The target is a RiboL-PSP-HEPN domain-containing protein from Pseudonocardiaceae, with this sequence: MGDYKTESLKSFVDSIREVEVLLNAEGRPEKSLPEPGDRRDSRDLKNALSRAGLVMLVAHFEGFVKSSLAEYVDAICDAKPPSRRVPDALLDLFTKERIRELSQTEDGKQRALRMRRLFAVYSDLWDEDRSINPRLISGSVLARQFTNAGPESLGAALMLVGVDDPIGDIQGDVRSRGGLAKVNVGVKLQEIVGKRNKIAHGDLTEKPVNSEVRDYLLFLLKVAEAIDELISGRIEYSCSLR

The starting design is a 76-residue minibinder: MSEELKKKLDKFVKELAKIQKKLQDEGVSPSMIVMVGFIATQEFAQKYGLGLTEEEFEEFAKEVIKEALERAKKLS

Co-folded model of the target and the binder:
């Protein structure tokens, strides 16, 4: 039950292999030491592999989240469920842009056309028994709501697909998988994103050790698996005939 | 640039070339190999106090990465 492995998760698992290559290129203690006086230079250069690895890891995870959100909308577009099976927050996301567009239209004829479209076309989106019209929703619009892997952005995006307590649900799942029984997922996500941001802005005091980046990789893989379960469950709910 | 700094830069580029060759051989994407080079060059520039503006650093890093990749071609 709920064995909906998304294509997004498969792609994420494949993509983090480059991160492992970078970490492996750095990660062994060098058995042959560089010339005297050069040991720190070689270590600092090799740490660039861990720093690049962390930046790449976070970028791949953020791409996975965007792809998973788009995958939910694609499933809705394919199944065309009744509107009552789709979260109000998601319907609002697609409707409010039309309202904003209308309010900013200066030309009277153009405004009248947009008003007719809003009330003749978009009102059906809010009729609970009407099948979702796939022309009115977009995976890319939803994916753009997700800005970074921080707990606030991740939580807000998952609430749009109907997850009521996203960070709490992820935390429960991650803790249940073993090895991370006491993890605070929100704090860990903030830590990882914060370190990525410092590295991206050239803050060279941020030098995670190789084992730390490997621990972040394992953690984000478990978070991704939890998100996959949540998205698969939402797809099942929205798209099931049951 | 001092002769001591030139020697440090040459050694840095040689080491970067070894890393880039290894990453190429393991199939790492060119864009990620360049990102590694960029991050490593940031470390070098700060360590030796080059005092480069953002634009000057980007030009410097491009030349360092280009030279390292040219040297990586010669590694067997």
């Amino acid at each position: 039950m709920g064995d909906y492995k998304t294509e997004s998760l498969k792609s994420f698992v494949d993509s983090i292999r480059e991160v492992e290559v970078l970490l492996n290129a750095e990660g062994r203690p060098e058995k042959s030491l560089p010339e005297p006086g050069d040991r720190r230079d070689s270590r600092d250069l090799k740490n660039a592999l861990s720093r690049a690895g962390l930046v790449m890891l976070v970028a791949h995870f953020e791409g996975f989240v965007k792809s998973s959100l788009a995958e939910y909308v694609d499933a809705i577009c394919d199944a065309k469920p009744p509107s009552r099976r789709v979260p109000d927050a998601l319907l609002d996301l697609f409707t409010k842009e039309r309202i904003r567009e209308l309010s900013q239209t200066e030309d009277g004829k153009q405004r009248a056309l947009r008003m007719r479209r809003l009330f003749a076309v978009y009102s059906d989106l809010w009729d609970e028994d009407r099948s979702i019209n796939p022309r009115l929703i977009s995976g890319s619009v939803l994916a753009r709501q997700f800005t970074n892997a921080g707990p606030e952005s991740l939580g807000a995006a998952l609430m749009l697909v109907g997850v009521d307590d996203p960070i709490g649900d992820i935390q429960g799942d991650v803790r249940s998988r073993g090895g991370l029984a006491k993890v605070n997922v929100g704090v860990k996500l903030q830590e990882i994103v914060g370190k990525r941001n410092k590295i991206a802005h050239g803050d060279l005091t941020e030098k995670p050790v190789n084992s730390e980046v490997r621990d972040y990789l394992l953690f984000l893989l478990k978070v991704a698996e939890a998100i996959d379960e949540l998205i698969s469950g939402r797809i099942e709910y929205s798209c099931s005939l049951r | 640039m001092s002769e001591e700094l030139k020697k440090k830069l040459d050694k840095f580029v040689k080491e970067l070339a070894k890393i880039q060759k290894k990453l190429q051989d393991e199939g790492v994407s060119p864009s990620m190999i360049v990102m590694v080079g960029f991050i490593a060059t940031q470390e070098f520039a700060q360590k030796y106090g080059l005092g480069l503006t953002e634009e000057e650093f980007e030009e410097f890093a491009k030349e360092v990465i280009k030279e390292a990749l040219e040297r990586a071609k010669k590694l067997s």

The site on the target is mostly helical. Val21, Leu22, Leu45, Ala48, Leu49, Ala52 and Met56 form a nonpolar surface, bordered by charged residues such as Glu18, Asp41, Asp44 and Arg51. The binder covers it with its first two helices and the loop between them. All structures and effects on binding described here come from computation, not experiment.

Every mutation is made in the binder, and each mutant is compared with its parent, the best design up to that point.

## Mutant 1: Phe12 to Ala, Ile19 to Val

Changing Phe12 to Ala and Ile19 to Val probably impairs binding severely. In the parent, both of these first-helix residues rest against target Leu45, and Ile19 also reaches target Leu49. The mutant cannot be placed reliably on the target. Both mutations remove nonpolar bulk and may leave this patch poorly covered, but their effects cannot be separated.

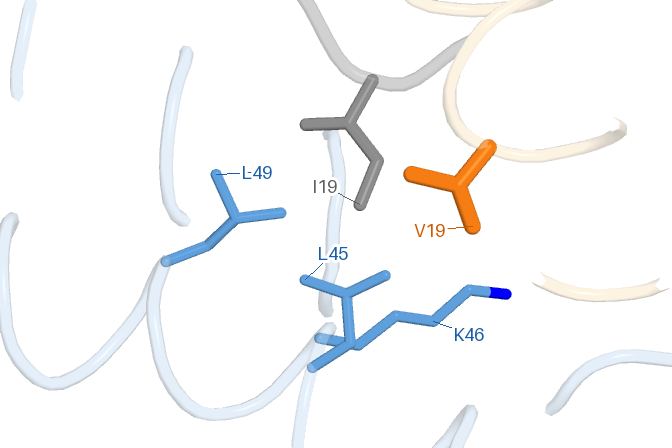
Ile19 to Val, overlaid on the parent's pose near target Leu45, Lys46 and Leu49, with the old side chain gray, the new one orange and target residues blue. Here and below, any dashes link polar atoms that lie close in one sampled model; some don't hold up in repeat predictions, and the text doesn't count them.

## Mutant 2: Lys47 to Asn

The Lys47 to Asn mutant is predicted to bind worse than the parent. Lys47, in the second helix, forms a salt bridge with target Asp41, although it also lies near the positive target Arg40. The shorter, neutral Asn only grazes target Asp44 and Leu204, and binder Phe12 and Glu15 lose contact with target Leu45. The salt bridge seems to be worth more than the nearby repulsion costs.

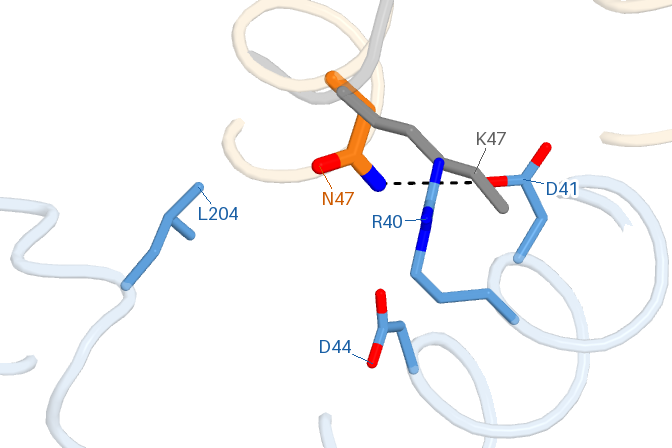
Lys47 to Asn, with target Arg40, Asp41, Asp44 and Leu204.

## Mutant 3: Glu15 to Met, Val36 to Ile

Should Glu15 become Met and Val36 become Ile, recognition of the target is expected to deteriorate. Met15, in the first helix, keeps the contact with target Leu45 and adds target Pro36. Ile36, in the second, meets target Leu22 and Leu49 just as Val did. Binder Lys18 gains target Pro34, while binder Lys11 loses its salt bridge to target Asp38. These contacts do not clearly explain the decline.

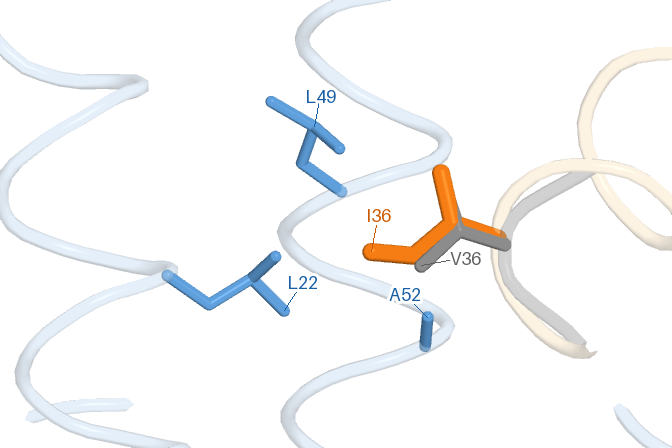
Val36 to Ile, with target Leu22, Leu49 and Ala52.

## Mutant 4: Leu16 to Ile

With Leu16 changed to Ile, predicted binding gets much worse. Leu16 makes only a glancing contact with target Leu45, yet the mutant has no dependable binding pose. Ile branches closer to the backbone and is less favorable in a helix, so it may disturb the packing that positions the first helix.

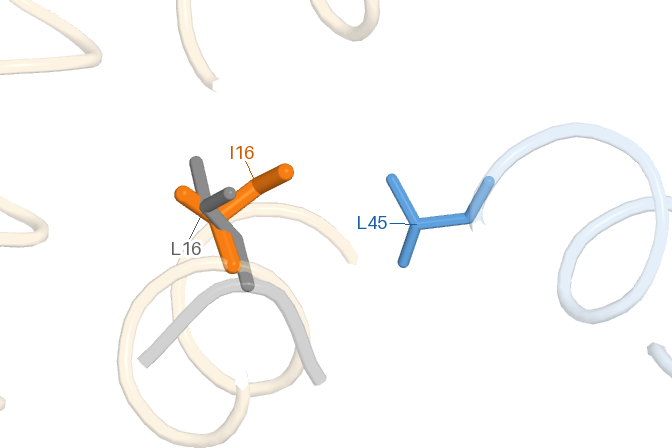
Leu16 to Ile, beside target Leu45.

## Mutant 5: Ile19 to Leu

The computed affinity of the Ile19 to Leu mutant comes out far behind the parent's. Ile19 lies against target Leu45 and Leu49, whereas with Leu the model settles on no trustworthy complex. The two side chains are isomers, which suggests that shape matters here as well as hydrophobicity.

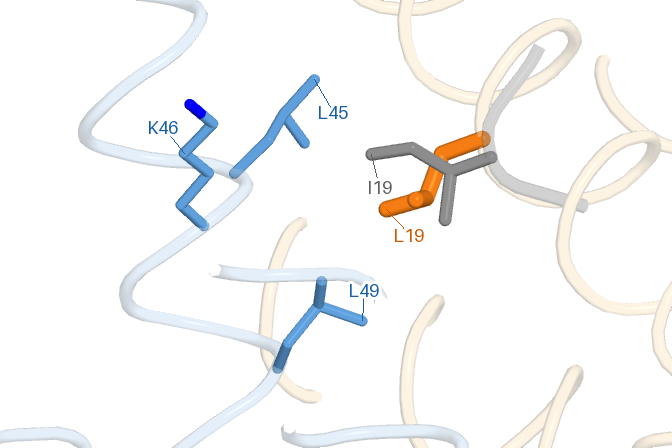
Ile19 to Leu, with target Leu45, Lys46 and Leu49.

## Mutant 6: Glu26 to Leu, Glu43 to Ala

The mutant with Glu26 to Leu and Glu43 to Ala is modelled as a roughly equivalent binder. At the end of the first helix, Leu26 keeps the contact with target Val21. In the second helix, Ala43 gives up salt bridges to target Arg51 and Lys207, but also escapes the like charge of target Asp44. Binder Gln42 gains target Gly202, and binder Glu15 leaves target Leu45. Gains and losses may cancel, and the parent is retained.

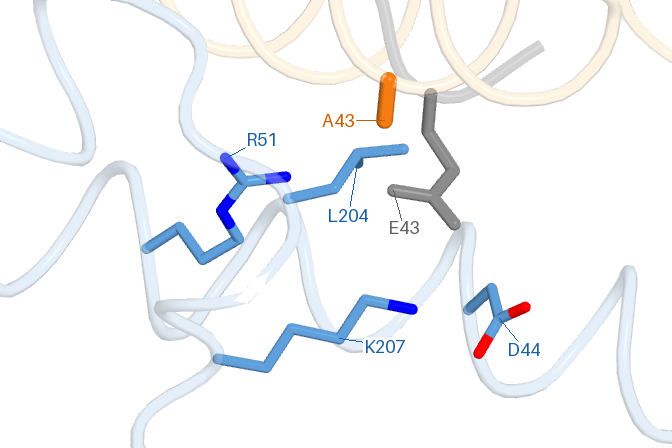
Glu43 to Ala, with target Asp44, Arg51, Leu204 and Lys207.

## Mutant 7: Glu15 to Ser, Leu23 to Ala

Changing Glu15 to Ser and Leu23 to Ala probably weakens binding. Ser15 hardly reaches target Leu45, and Ala23 trades the contact with target Leu22 for a faint one with target Ala25. New contacts elsewhere, including a salt bridge from binder Glu26 to target Arg28, apparently do not make up for shortening these first-helix side chains.

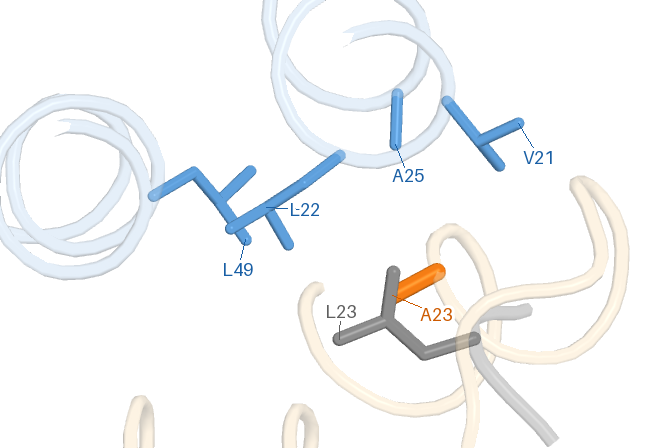
Leu23 to Ala, with target Val21, Leu22, Ala25 and Leu49.

## Mutant 8: Leu16 to Met, Leu23 to Phe

When Leu16 to Met and Leu23 to Phe are assessed together, predicted binding is far worse. The parent's leucines lie beside target Leu45 and Leu22, respectively, but the mutant's position on the target is uncertain. Either the flexible Met or the bulky Phe could upset the fit of the first helix.

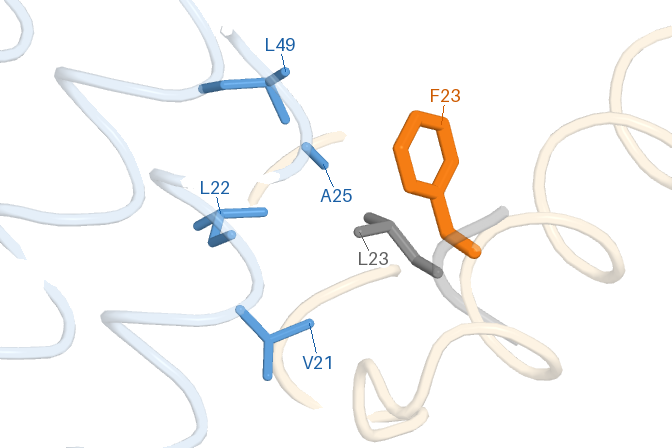
Leu23 to Phe, with target Val21, Leu22, Ala25 and Leu49.

## Mutant 9: Ile19 to Leu, Gln42 to Arg

Should Ile19 become Leu and Gln42 become Arg, recognition is expected to deteriorate sharply. Leu19 still meets target Leu45 and Leu49, and Arg42, in the second helix, firms up a marginal contact with target Gly202. However, binder Phe12 and Glu15 both come away from target Leu45. Leu19 alone was already very unfavorable, so little can be concluded about Arg42.

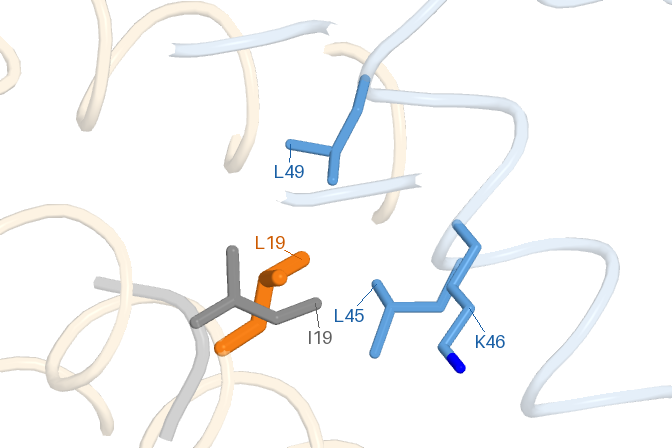
Ile19 to Leu, with target Leu45, Lys46 and Leu49.

## Mutant 10: Glu15 to Phe, Lys22 to Glu

With Glu15 changed to Phe and Lys22 to Glu, predicted binding gets better. Phe15 keeps target Leu45 and adds target Pro34, nonpolar partners that plausibly suit a ring better than a carboxylate. Glu22 has no stable partner, whereas Lys touched target Ala25. Binder Lys11 switches its salt bridge from target Asp38 to Glu35, and binder Ile19 loses target Leu45. The credit belongs to the two mutations jointly, and both pass into the new parent.

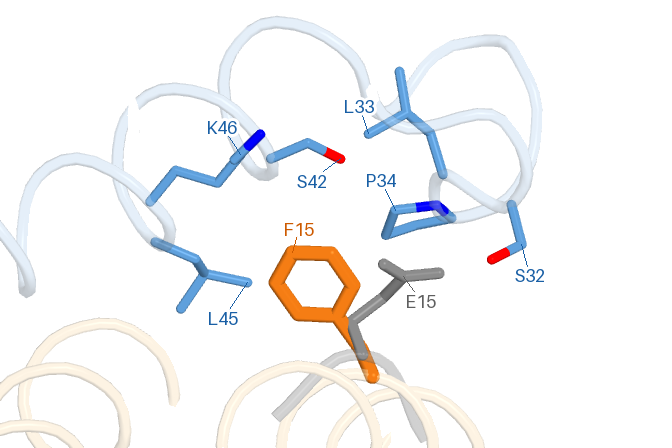
Glu15 to Phe, with target Leu33, Pro34, Leu45 and Lys46.

## Mutant 11: Ile39 to Phe

The computed affinity of the Ile39 to Phe mutant comes out ahead. Ile39, in the middle of the second helix, lies against target Ala48, Arg51 and Ala52. Phe keeps these and extends to target Val55 and Ile199. The added nonpolar contact seems to outweigh the loss of the salt bridge between binder Glu43 and target Arg51. This mutant becomes the parent.

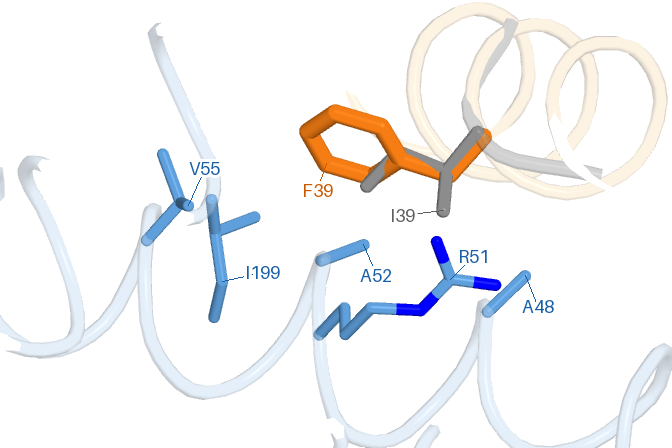
Ile39 to Phe, with target Ala48, Arg51, Ala52, Val55 and Ile199.

## Mutant 12: Phe39 to Ile, Ala40 to Leu

The mutant with Phe39 to Ile and Ala40 to Leu is predicted to be a stronger binder. The restored Ile39 covers only target Ala52 and Val55, but Leu40 sits against target Ala48 and Leu49, where Ala scarcely reached the surface. The binder shifts: its Phe15 gains target Leu49, its Leu23 gains target Val21, and its Lys18 pairs with target Glu30, while its Val28 leaves target Val21 and Leu22.

This sequence differs from mutant 10 only by Leu40, so the advance over that design traces to the leucine, which probably fills empty space. It becomes the parent.

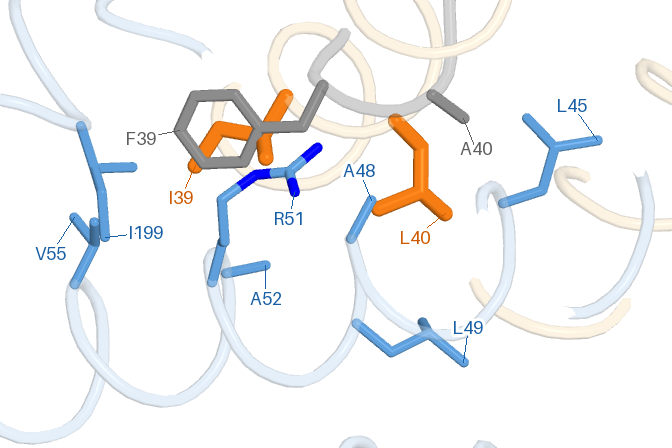
Phe39 to Ile and Ala40 to Leu, with target Ala48, Leu49, Arg51, Ala52, Val55 and Ile199.

## Mutant 13: Ser31 to Thr, Ile39 to Phe

Changing Ser31 to Thr and Ile39 to Phe probably impairs binding greatly. Near the start of the second helix, Thr31 reaches target Met56, where Ser had no lasting contact. Phe39 regains target Ala48, Arg51 and Ile199. However, binder Phe15 and Ile19 lose target Leu49, and binder Leu23 loses target Val21. Local gains seem to come at the expense of the first helix.

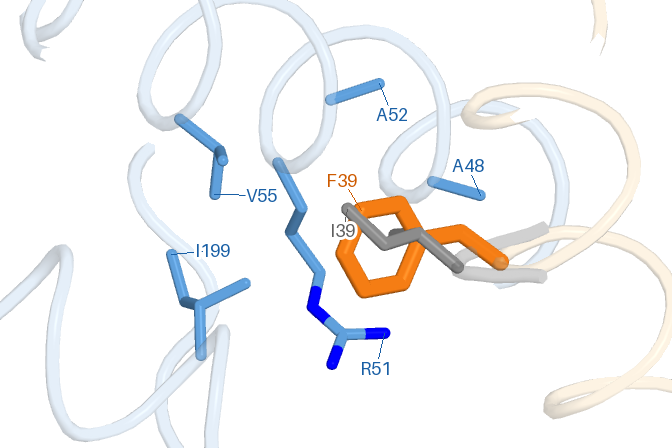
Ile39 to Phe, with target Ala48, Arg51, Ala52, Val55 and Ile199.

## Mutant 14: Phe44 to Ile, Tyr48 to Met

The mutant carrying Phe44 to Ile and Tyr48 to Met is predicted to bind far worse. Late in the second helix, Ile44 meets target Leu45 more closely than Phe did, while Met48 loses the light contacts of Tyr with target Pro34 and Asp41. Salt bridges from binder Lys18 to target Glu30 and from binder Glu26 to target Arg17 disappear. These distant losses suggest that one or both rings help to hold the binder's helices in place.

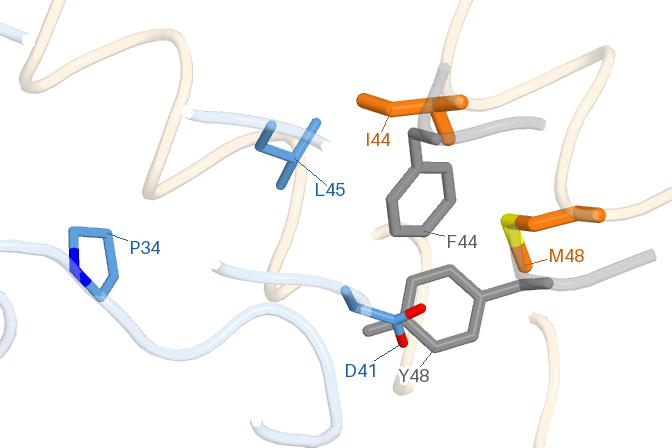
Tyr48 to Met and Phe44 to Ile, with target Pro34, Asp41 and Leu45.

## Mutant 15: Lys11 to Met, Glu26 to Asp

Should Lys11 become Met and Glu26 become Asp, recognition is expected to deteriorate greatly. Met11, in the first helix, exchanges faint contacts with target Ser32, Leu33 and Pro34 for firmer ones with target Glu35 and Pro36. The shorter Asp26 keeps target Val21, but loses the salt bridge to target Arg17 and places its charge near target Glu18. Trading attraction for repulsion is a plausible cause, although Met11 may contribute.

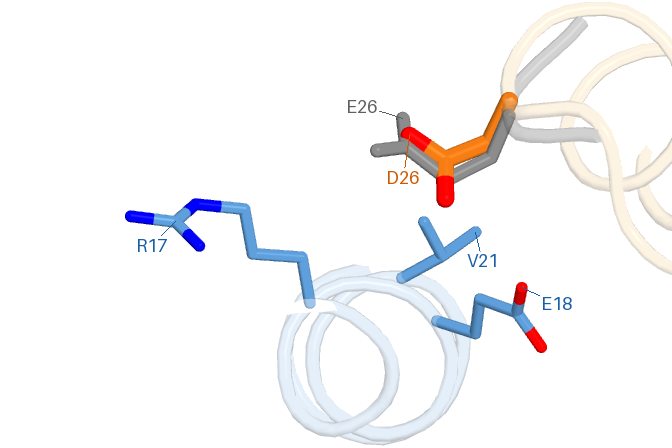
Glu26 to Asp, with target Arg17, Glu18 and Val21.

## Mutant 16: Ile39 to Phe

With Ile39 alone changed to Phe, predicted binding gets much worse. The ring adds target Ala48 and Ile199, but binder Phe12 loses target Leu45, binder Phe15 loses target Leu49, and binder Lys18 parts from target Glu30. Gains around the binder's loop do not compensate.

The same mutation was favorable beside Ala40. Phe39 and Leu40 both reach for target Ala48, so together they may crowd the interface and displace the first helix. This could also account for mutant 13.

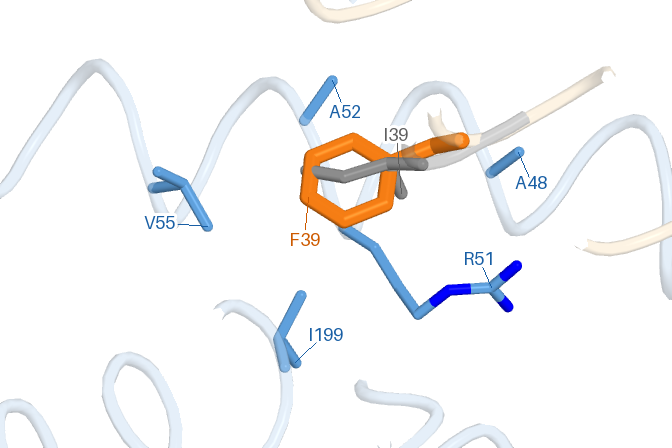
Ile39 to Phe, with target Ala48, Arg51, Ala52, Val55 and Ile199.

## Mutant 17: Met35 to Thr

The computed affinity of the Met35 to Thr mutant comes out far behind. Thr35, in the second helix, keeps target Val55 and Met56 and even adds target Ala52. Yet the binder moves, its Phe12 leaving target Leu45 and its Phe15 leaving target Glu30 and Leu49. The short, polar Thr may be unable to maintain the spacing that Met provides.

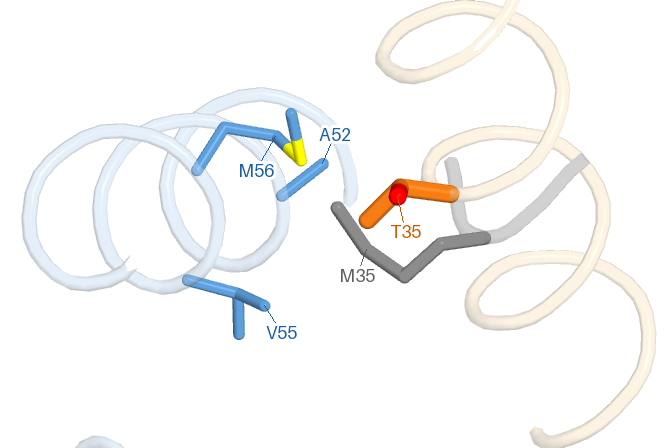
Met35 to Thr, with target Ala52, Val55 and Met56.

## Mutant 18: Lys11 to Asp, Phe15 to Tyr

The mutant with Lys11 to Asp and Phe15 to Tyr is modelled as an about equivalent binder. Position 11 remains peripheral, with Asp just brushing target Ser32. Tyr15 keeps target Glu30 and Leu33, although it loses target Leu49. Retaining a ring seems to preserve most of the fit, and the parent is kept.

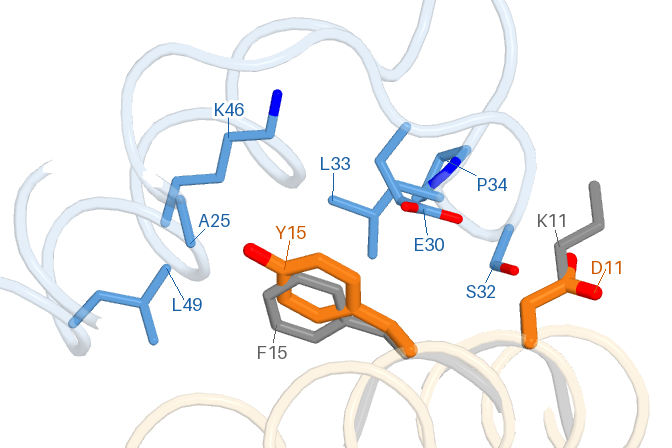
Phe15 to Tyr and Lys11 to Asp, with target Glu30, Ser32, Leu33, Pro34 and Leu49.

## What the target favors

The best design overall is mutant 12, which carries Glu15 to Phe, Lys22 to Glu and Ala40 to Leu. It is predicted to bind far better than the starting design, and its interface is modelled with confidence.

Its sequence is: MSEELKKKLDKFVKFLAKIQKELQDEGVSPSMIVMVGFILTQEFAQKYGLGLTEEEFEEFAKEVIKEALERAKKLS

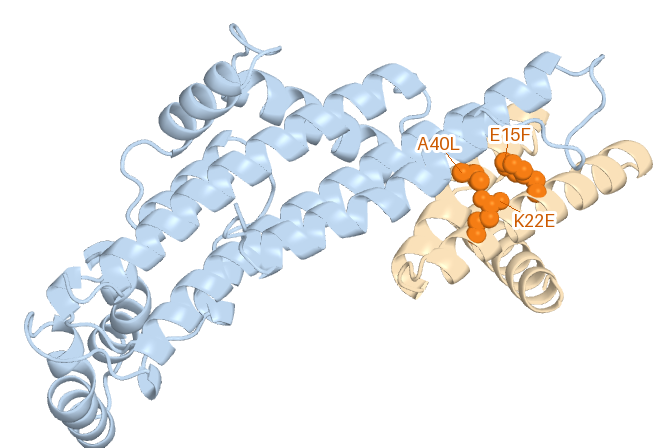
The whole final complex, with the target pale blue, the binder pale orange and the side chains that differ from the start as orange spheres.

The predictions favor a closely fitted nonpolar center. In the binder's first helix, this means Phe12 against target Leu45, an aromatic ring at position 15 beside target Leu33, Ile19 against target Leu49, and Leu23 against target Val21 and Leu22. In the second helix, Met32, Met35, Val36 and Ile39 cover target Leu22, Ala52, Val55 and Met56, while Leu40 fills the space by target Ala48 and Leu49.

At the rim, the predictions favor long side chains of complementary charge. Binder Lys18 pairs with target Glu30, Glu22 with target Arg28, Glu26 with target Arg17, and Lys47 with target Asp41 and Asp44. Binder Glu43 pairs with target Arg51, though it proved replaceable in an early double mutant.

The predictions disfavor swapping Leu and Ile at binder positions 16 or 19, shortening Met35 or Lys47, replacing both Phe44 and Tyr48, and combining Phe39 with Leu40. A new contact on one helix appears to help only when the other helix can stay well seated.